The binder covers a mostly helical patch near the C-terminus of a DUF4251 domain-containing protein from Bacteroidota. The helix mixes small and hydrophobic residues with charged ones, and neighbouring strands and loops complete the surface. The binder is an antibody Fv, with heavy and light variable domains. Every structure and binding outcome here is computed, not measured.

Target sequence: MKKLFFLCLLTASIFNCRAQIVHSAEHIILPLPKGAQKLTAQQVNTLTSLTNSQAISKFKLAPPYNFRFDNIVINIYNIGRNEASNNLTRKKASRDEGFSFLKRRGNNSYHSVIKDIYNKRALIVNYTYGGHVYCFVDIQNSDKTFTLPLKLSYPEADSVKAAGLLDDILNNAQFTQ

Starting design: VH: QVQLQQSRAELARPGASVKMSCKASGYNFTSGVIQWVKQRPGQALEWIGYIYILLDITKNNQKFKDKATLTADKSSSTAYMQLSSLTSDDSAVYYCARRYYYDEYWGQGTTLTVSS VL: DIVLTQSPAILSVTPGDSVSLSCRASQSVGNALHWYQQRSHESPRLLITYATKKESGIPSRFSGNGSGTDFTLNINSVETEDFGMYFCQQLSQFPLTFGGGTKLEIK

Predicted starting complex, target first:
């Protein structure tokens, strides 16, 4: 177990050598940018409360891997392996319906898209609430057998920086096996 | 090296439309945003908006909502701004700029002259 | 919209002088403020991001400070290449407004 963790770090020359690995060695390597910091559970709870997270996000299980890059919070969840996790079209439809209340309340910021990025696919959902942007990303391998859910949340002021971060995450994520 | 080459100067009549280009090279065009800025002679910079190329998401200054339309063509690595219903107030230099994290690269500007 | 007020509008100095340029925001922008230089007939050049972070290749004589509503760009020992316009821009909320500018000119 620790030997596999050390081997994953050898490929992360862009990251600090200290444990910026956030995936299981079996399925995905997700390099984070230099300067990303791991968060404690208390820090995650505090940031979630301050960002006035949507009720939907508050009812989900706490994400197992949590990082910060400047003012950008990165929440990474366990990889999904079943048909429900891997059906991005159905997930998109479900999220479009689940966030439809935003438009009814005069909030027209909701956006969702499925994009191909090299040999990967991603469902990307964005909306703005309470001065913060919430970006939900499901990154999927070409075989559509594994899907990694993650979330970025950040003040609108960090939108340009967050675009670069998302681009790097999408381009550098690598599925193993 | 990053370069943004903007289209040549435009002369237009009031009421017409013009579409300016901003051709990018030296980087992955889908990485980051392209912003557009207006500057009238001797005056301050005015933010028009930006386009996040990867997702085709725009953020527009409400002042330019019915004036400026931002688009991009990924296959040619070119961002566009169309200005409609031109008036003399639209006479200005228009800049595009790429933003990526802390990096920023500017085009040389396109001069628009609107005269009757 | 957040209004950025730059002062003075014009600053006349002799090379070697040290100067401070002010940018005041109509409401707090935290540290989300950038500084630009624009020489005559040139595109704007980014000097400082997030109030204090100097961009690569910017001379050590440039520095920024401030947070919230009051920001300063400092130029220690002005050189002849420094003359031109200086703008601030806030990134706290859309639209991402610019200040009116300060013209730094030779006395």
């Amino acid at each position: 177990m620790k030997k596999l963790f050390f081997l994953c770090l050898l490929t992360a020359s862009i990251f600090n050598c200290r444990a910026q690995i956030v995936h299981s060695a079996e399925h995905i390597i997700l390099p984070l940018p230099k300067g990303a910091q791991k968060l404690t559970a208390q820090q995650v709870n505090t940031l979630t409360s301050l960002t006035n997270s949507q009720a939907i996000s508050k009812f989900k299980l706490a994400p197992p891997y949590n990082f910060r890059f400047d003012n950008i919070v990165i929440n990474i969840y366990n990889i999904g392996r079943n048909e429900a996790s891997n059906n991005l079209t159905r997930k998109k439809a479900s999220r479009d319906e689940g966030f439809s209340f935003l438009k009814r309340r005069g909030n027209n910021s909701y956006h969702s898209v499925i994009k191909d990025i090299y040999n990967k696919r991603a469902l990307i959902v964005n909306y703005t609430y309470g001065g913060h942007v919430y970006c939900f990303v499901d990154i999927q391998n070409s075989d559509k057998t594994f899907t990694l859910p993650l979330k970025l949340s950040y003040p609108e002021a960090d939108s340009v920086k967050a675009a670069g971060l998302l681009d790097d995450i999408l381009n550098n994520a690598q599925f193993t096996q | 090296q990053v370069q943004l080459q903007q289209s040549r100067a435009e002369l237009a009549r009031p009421g017409a439309s013009v579409k300016m280009s901003c051709k990018a090279s030296g980087y992955n065009f889908t990485s980051g945003v392209i912003q557009w800025v207006k500057q009238r002679p001797g005056q301050a910079l005015e933010w028009i908006g930006y386009i996040y190329i990867l997702l085709d998401i725009t953020k527009n200054n409400q002042k330019f909502k019915d004036k400026a339309t931002l688009t991009a063509d990924k296959s040619s690595s070119t961002a566009y701004m169309q200005l409609s219903s031109l008036t003399s107030d639209d006479s200005a230099v228009y800049y595009c700029a790429r933003r990526y994290y802390y990096d920023e690269y500017w085009g040389q500007g396109t001069t628009l002259t609107v005269s009757s | 919209d957040i209004v950025l007020t730059q002062s003075p509008a014009i600053l006349s100095v002799t090379p070697g002088d040290s100067v401070s340029l002010s940018c005041r925001a109509s409401q707090s922008v935290g540290n989300a403020l950038h500084w630009y230089q624009q020489r005559s007939h040139e595109s704007p050049r980014l000097l400082i991001t997030y109030a204090t972070k100097k961009e690569s290749g910017i001379p050590s004589r440039f520095s920024g400070n401030g947070s919230g509503t009051d920001f300063t760009l400092n130029i220690n020992s002005v050189e002849t290449e420094d003359f031109g316009m200086y703008f601030c821009q806030q990134l706290s909320q859309f639209p991402l407004t610019f200040g009116g500018g300060t013209k730094l000119e030779i006395k």

Numbering runs sequentially along each chain and follows no antibody scheme. Binder residues are marked heavy or light, and all others belong to the target. Each variant is compared with the template, meaning the best design so far, which at first is the starting design.

Heavy Tyr102, in CDR-H3, hydrogen-bonds to the target's Asp70 and Lys161 and also rests against that lysine. Is complex formation predicted to be favoured or disfavoured by heavy Tyr102Arg?

Result: Strongly disfavoured, with no reliable bound structure predicted. Arginine could in principle pair with Asp70, but it probably pays for bringing positive charge beside Lys161 and for giving up the aromatic ring.

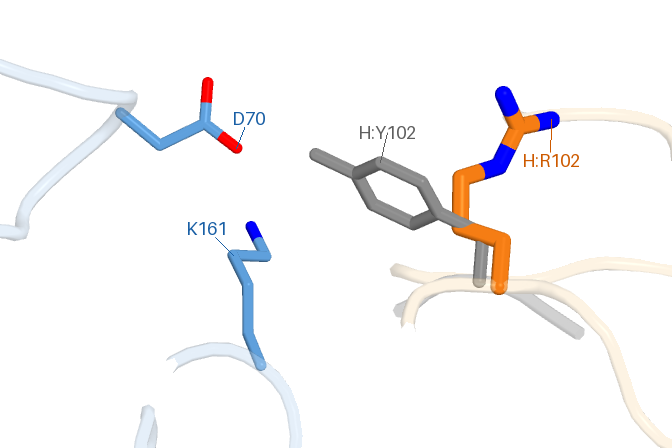
Heavy Tyr102Arg beside target Asp70 and Lys161, with the old side chain gray, the new one orange and the target's residues blue. Throughout, dashed lines are the polar contacts of just the one model drawn; the text goes by what most predictions agree on, which may be fewer bonds.

Heavy Tyr102Lys replaces the same tyrosine, with its contacts to Asp70 and Lys161. True or false: this variant is predicted to bind less tightly than the template.

Result: True, and by a wide margin. Its position on the target is uncertain. Like arginine, lysine is flexible and positive, and seems a poor substitute for a ring lying against another lysine.

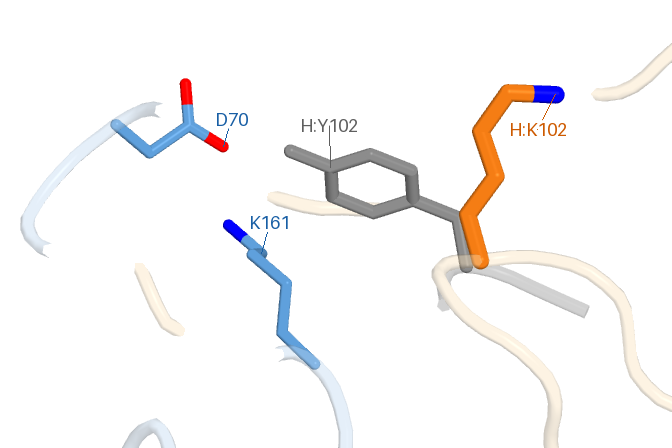
Heavy Tyr102Lys with target Asp70 and Lys161.

In CDR-H2, heavy Tyr52 lies against Ala163 and Asp167 of the target helix, hydrogen-bonding to the backbone of the first and to the second as well. Is predicted binding better after heavy Tyr52Ser, or not?

Result: Not. It is far worse, and no dependable complex emerges. Serine keeps a hydroxyl but has much less reach, so this template may lose the tyrosine's contacts with nothing to make up for them.

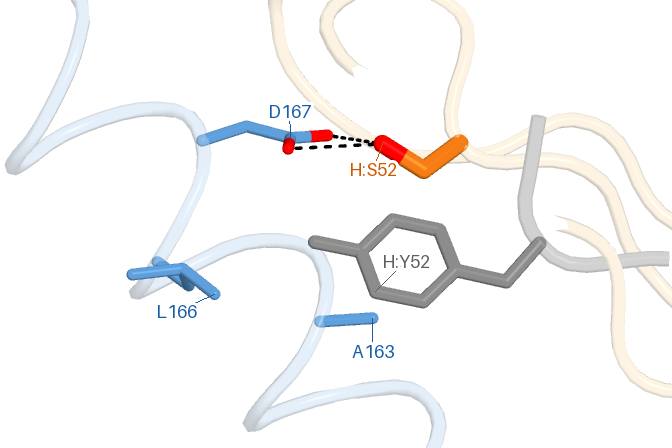
Heavy Tyr52Ser with target Ala163, Leu166 and Asp167.

Heavy Gly32, in CDR-H1, hydrogen-bonds through its backbone to Asp167. Would heavy Gly32Ser be expected to bind the target any differently from the template?

Result: Yes, much more weakly, with no clear docking arrangement. Glycine allows close approach and unusual backbone angles, so even a small side chain may crowd the helix or reshape the loop.

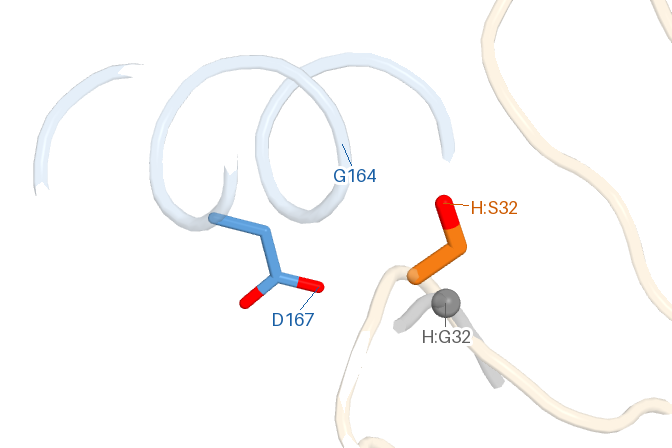
Heavy Gly32Ser with target Gly164 and Asp167.

Heavy Tyr102Gly removes the side chain that meets Asp70 and Lys161. What is the likely effect?

Result: Likely a large loss in binding, and the complex cannot be modelled with confidence. Glycine adds no charge, so repulsion cannot explain every loss at this position. All three replacements lack the tyrosine's ring and hydroxyl, which suggests that these matter in themselves.

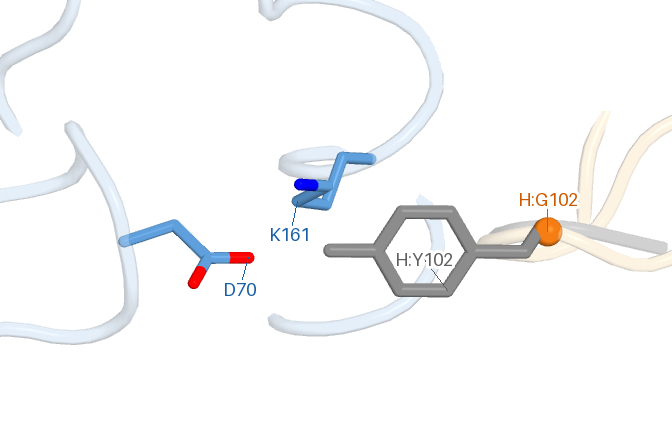
Heavy Tyr102Gly with target Asp70 and Lys161.

Heavy Tyr50, in CDR-H2, sits against Val160 on the target helix. Does heavy Tyr50Arg favour or disfavour the predicted complex?

Result: It heavily disfavours it, leaving the binder's placement unresolved. Valine offers a charged group nothing to pair with, so arginine is plausibly a poor cover for this hydrophobic spot.

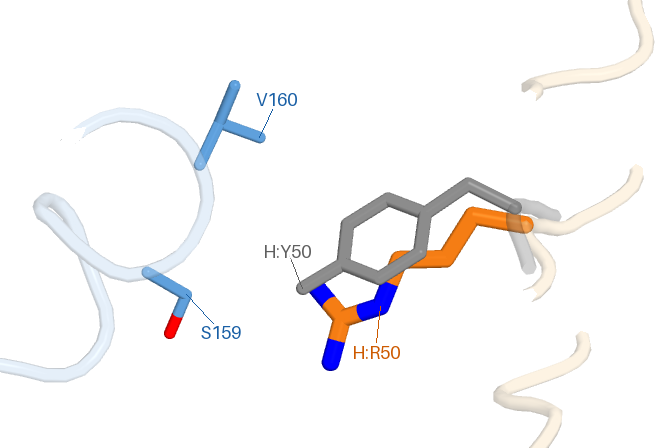
Heavy Tyr50Arg, laid onto the earlier design's pose, with target Ser159 and Val160.

Heavy Lys59, also in CDR-H2, only grazes the target's Thr128. True or false: heavy Lys59Ile is expected to bind less tightly than the template.

Result: True, far less tightly, and no trustworthy structure results. So faint a contact does not explain a loss of this size.

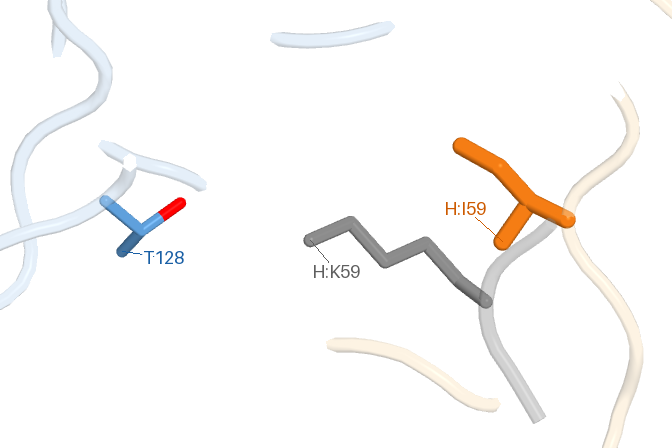
Heavy Lys59Ile with target Thr128.

Heavy Tyr52Leu puts an aliphatic side chain where the tyrosine packs and hydrogen-bonds with Ala163 and Asp167. Is modelled binding better afterwards, or not?

Result: Not. It is much worse, with no settled binding mode. Leucine is hydrophobic, but its side chain cannot form either hydrogen bond, which may be costly in this template.

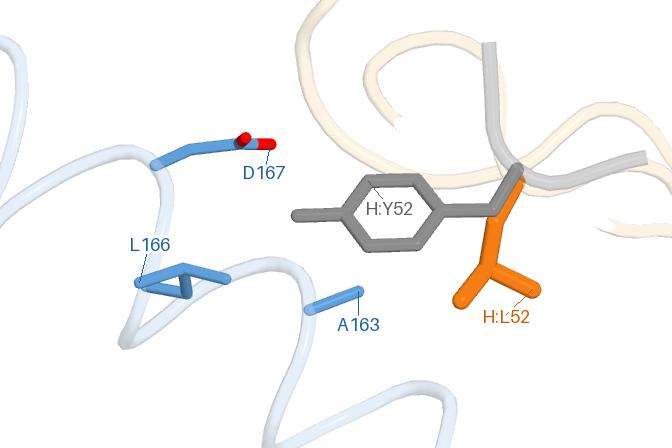
Heavy Tyr52Leu with target Ala163, Leu166 and Asp167.

Heavy Arg99, in CDR-H3, makes only glancing contact with Val160. Would heavy Arg99His change how the binder is predicted to hold the target?

Result: Yes, it binds far more weakly in the prediction, and its orientation is in doubt. The old contact explains little. Perhaps a rigid, polar ring fits poorly next to the valine.

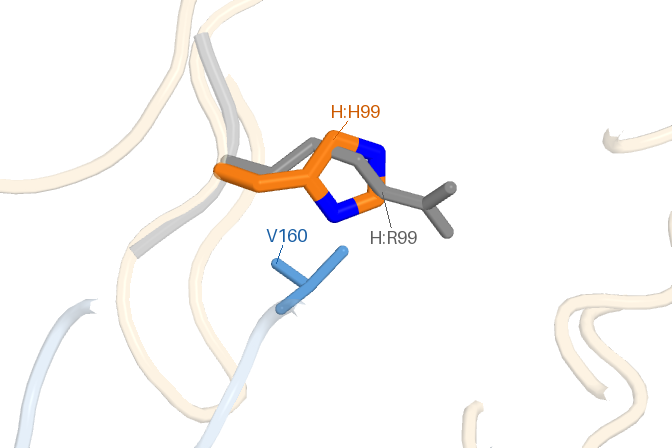
Heavy Arg99His with target Val160.

Light Leu96, in CDR-L3, has no consistent contact with the target. What is the likely effect of light Leu96Trp?

Result: Likely a gain in binding. The tryptophan reaches Val160, and its broad ring probably fills space that leucine leaves open, burying more of the valine. This variant becomes the template.

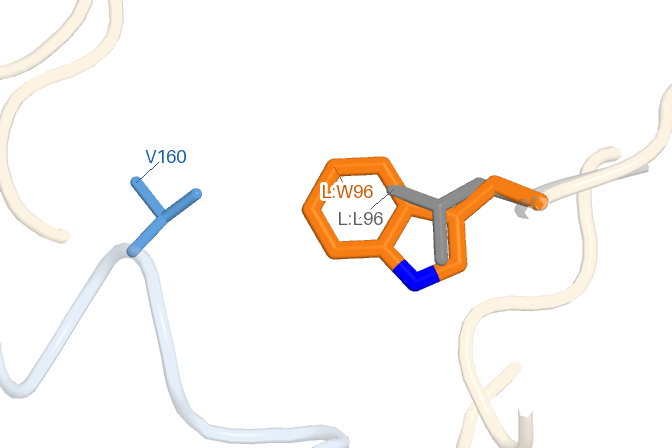
Light Leu96Trp with target Val160.

With light Trp96 in place, heavy Tyr52 still packs and hydrogen-bonds with Ala163 and Asp167. In this setting, is complex formation predicted to be favoured or disfavoured by heavy Tyr52Leu?

Result: Disfavoured, though less severely than before. Leucine keeps the packing against Ala163 but loses both hydrogen bonds and the contact with Asp167. Elsewhere, heavy Arg99 settles against Val160, light Phe94 meets Ser159, and Lys161 trades its hydrogen bond with heavy Tyr102 for one with light Tyr50. These adjustments apparently fall short of compensating, and the template stays.

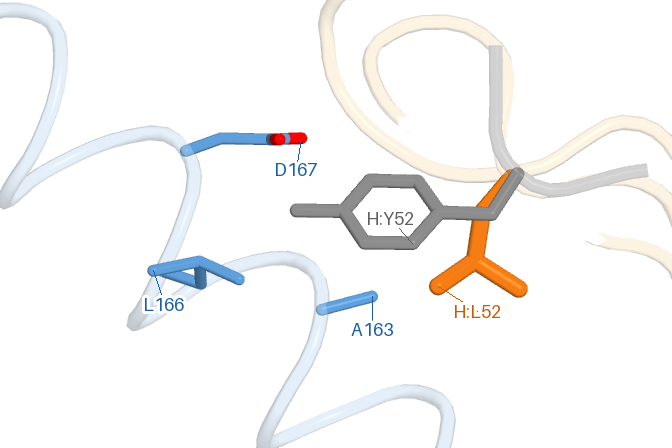
Heavy Tyr52Leu in the light Trp96 template, with target Ala163, Leu166 and Asp167.

Light Phe94, in CDR-L3, leans on Glu156 in the loop leading into the target helix. True or false: light Phe94Tyr is predicted to bind less tightly than the template.

Result: False; binding is roughly equal. Tyrosine meets Glu156 just as phenylalanine does, and its hydroxyl seems to add little. Heavy Arg99 gains packing with Val160 and light Tyr50 with Lys161, while a salt bridge that this template makes between heavy Lys59 and Glu156 disappears. The edit is not kept.

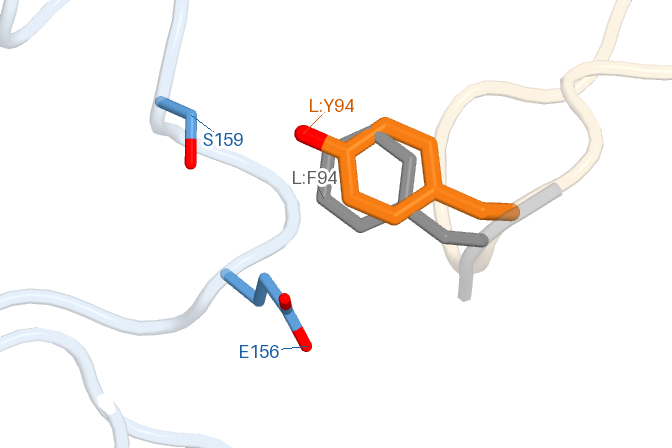
Light Phe94Tyr with target Glu156 and Ser159.

Heavy Arg99 still only brushes Val160 in the template. Is predicted binding better after heavy Arg99Leu, or not?

Result: Better, yes. Leucine packs against Val160, and light Tyr50 gains packing with Lys161 and a hydrogen bond to the Ala157 backbone. The gain comes despite losing the contact of heavy Val33 with Val160, the heavy Lys59 salt bridge and the hydrogen bond from heavy Tyr102 to Lys161. A nonpolar side chain probably suits the valine better than arginine or histidine, although histidine was tried in an earlier template. Heavy Leu99 is carried forward with light Trp96.

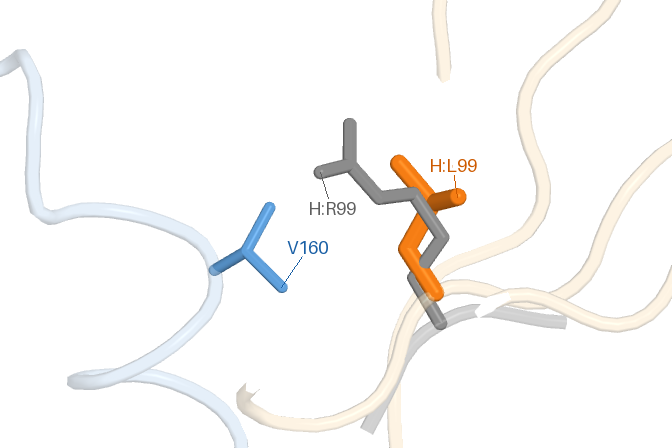
Heavy Arg99Leu with target Val160.

Light Ser92, in CDR-L3, just skims Glu156 and Ala157. Would light Ser92Thr be expected to bind any differently from the template?

Result: No, essentially no differently. Threonine makes only a faint contact with Ala157, so its extra methyl group seems to find little to do at this edge. The template keeps serine.

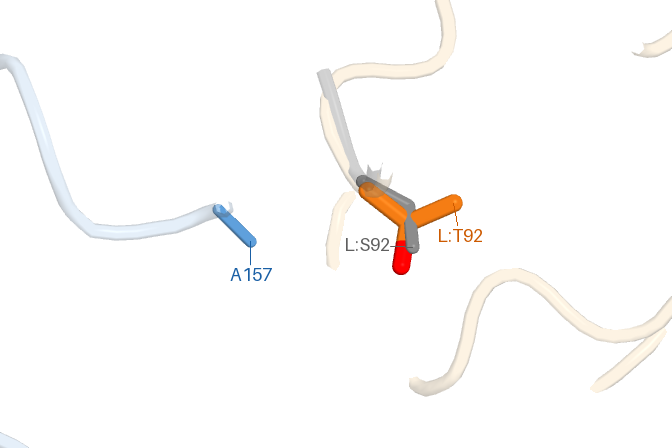
Light Ser92Thr with target Ala157.

The template now has light Trp96 and heavy Leu99, and heavy Tyr52 retains its packing and hydrogen bonds with Ala163 and Asp167. What is the likely effect of heavy Tyr52Thr?

Result: Likely a gain in binding, although threonine itself makes no lasting contact with the target. Instead, heavy Thr30 hydrogen-bonds to Asn171, heavy Ser31 hydrogen-bonds to Asp168, and heavy Leu54 meets Leu170. Heavy Tyr101 gives up its hydrogen bond to the Gly164 backbone and its packing with Asp168.

Removing the large ring may let CDR-H1 and CDR-H2 settle onto the far end of the helix. Size alone is not a sufficient explanation, since serine and leucine both lose ground here. Those edits were made in earlier templates, so the difference could lie in threonine's branched shape, in the stronger predicted grip around Val160, or in both. This variant becomes the template.

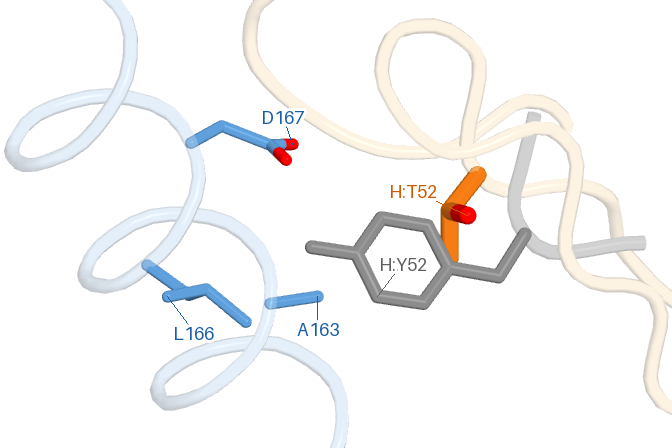
Heavy Tyr52Thr with target Ala163, Leu166 and Asp167.

Light Phe94 now rests against both Glu156 and Ser159. Is the modelled complex favoured or disfavoured by light Phe94Asn?

Result: Neither; formation is about unaffected. Asparagine makes no persistent contact, and heavy Tyr102 loses a hydrogen bond to Lys161 that is present again in this template. With both tyrosine and asparagine tolerated, light position 94 appears to contribute little. Phenylalanine stays.

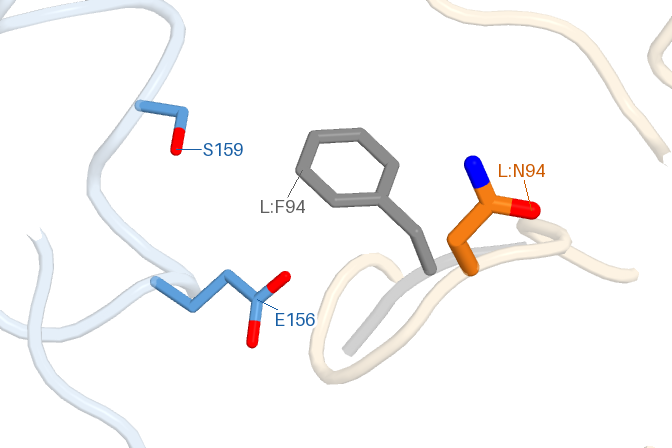
Light Phe94Asn with target Glu156 and Ser159.

Heavy Tyr100, in CDR-H3, lies over Gly164 and Asp168 and hydrogen-bonds to the aspartate. True or false: heavy Tyr100Met is predicted to bind less tightly than the template.

Result: True, much less tightly. Methionine does not hold on to the target. Neighbouring heavy Tyr101 loses its packing with Gly164 and its hydrogen bond to the Leu165 backbone, and heavy Ile57 leaves His111. New contacts from heavy Ser31 to Asp167, and from heavy Val33 and heavy Tyr50 to Val160, do not make up the difference. A flat ring probably suits the helix surface that glycine leaves exposed, while the hydroxyl secures Asp168. The edit is dropped.

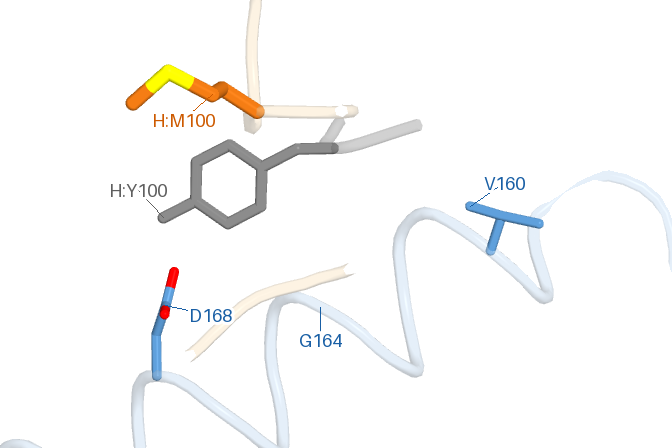
Heavy Tyr100Met with target Val160, Gly164 and Asp168.

The best design overall combines light Leu96Trp, heavy Arg99Leu and heavy Tyr52Thr. It is predicted to bind far better than the starting design, with a confidently modelled interface.

Final design: VH: QVQLQQSRAELARPGASVKMSCKASGYNFTSGVIQWVKQRPGQALEWIGYITILLDITKNNQKFKDKATLTADKSSSTAYMQLSSLTSDDSAVYYCARLYYYDEYWGQGTTLTVSS VL: DIVLTQSPAILSVTPGDSVSLSCRASQSVGNALHWYQQRSHESPRLLITYATKKESGIPSRFSGNGSGTDFTLNINSVETEDFGMYFCQQLSQFPWTFGGGTKLEIK

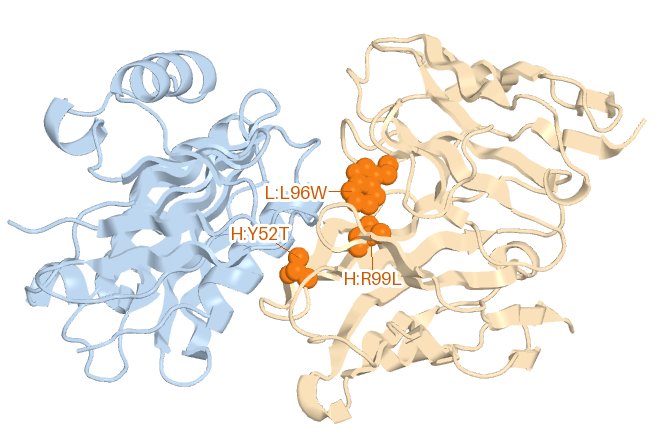
The whole final complex, with the target pale blue, the binder pale orange and the side chains that differ from the start shown as orange spheres.

The predictions favour a binder that follows the target helix, starting with hydrophobic cover for Val160 from light Trp96 and heavy Leu99. They also favour keeping the run of tyrosines in CDR-H3. Heavy Tyr100 covers Gly164 and hydrogen-bonds to Asp168, and heavy Tyr102 engages Asp70 and Lys161. Between them, heavy Tyr101 contacts Phe69, Lys161, Gly164, Leu165 and Asp168, though it was never itself edited. Light Tyr50 adds contacts with Ala157 and Lys161.

Farther along the helix, the favoured arrangement has small residues in CDR-H1, with heavy Thr30, Ser31 and Gly32 hydrogen-bonding to Asn171, Asp168 and Asp167. Heavy Leu54, Leu55 and Ile57 supply aliphatic packing around Leu166, Leu170 and the adjacent strands. Threonine is preferred at heavy position 52, at least once light Trp96 and heavy Leu99 are present. Light positions 92 and 94 tolerate the changes tried.

The predictions argue against replacing heavy Tyr100 or Tyr102, adding a side chain at heavy Gly32, or placing arginine at heavy 50 or histidine at heavy 99, both near Val160. In the templates tried, they also disfavour serine or leucine at heavy 52 and isoleucine at heavy 59, the last a reminder that a residue with little visible contact is not always free to change.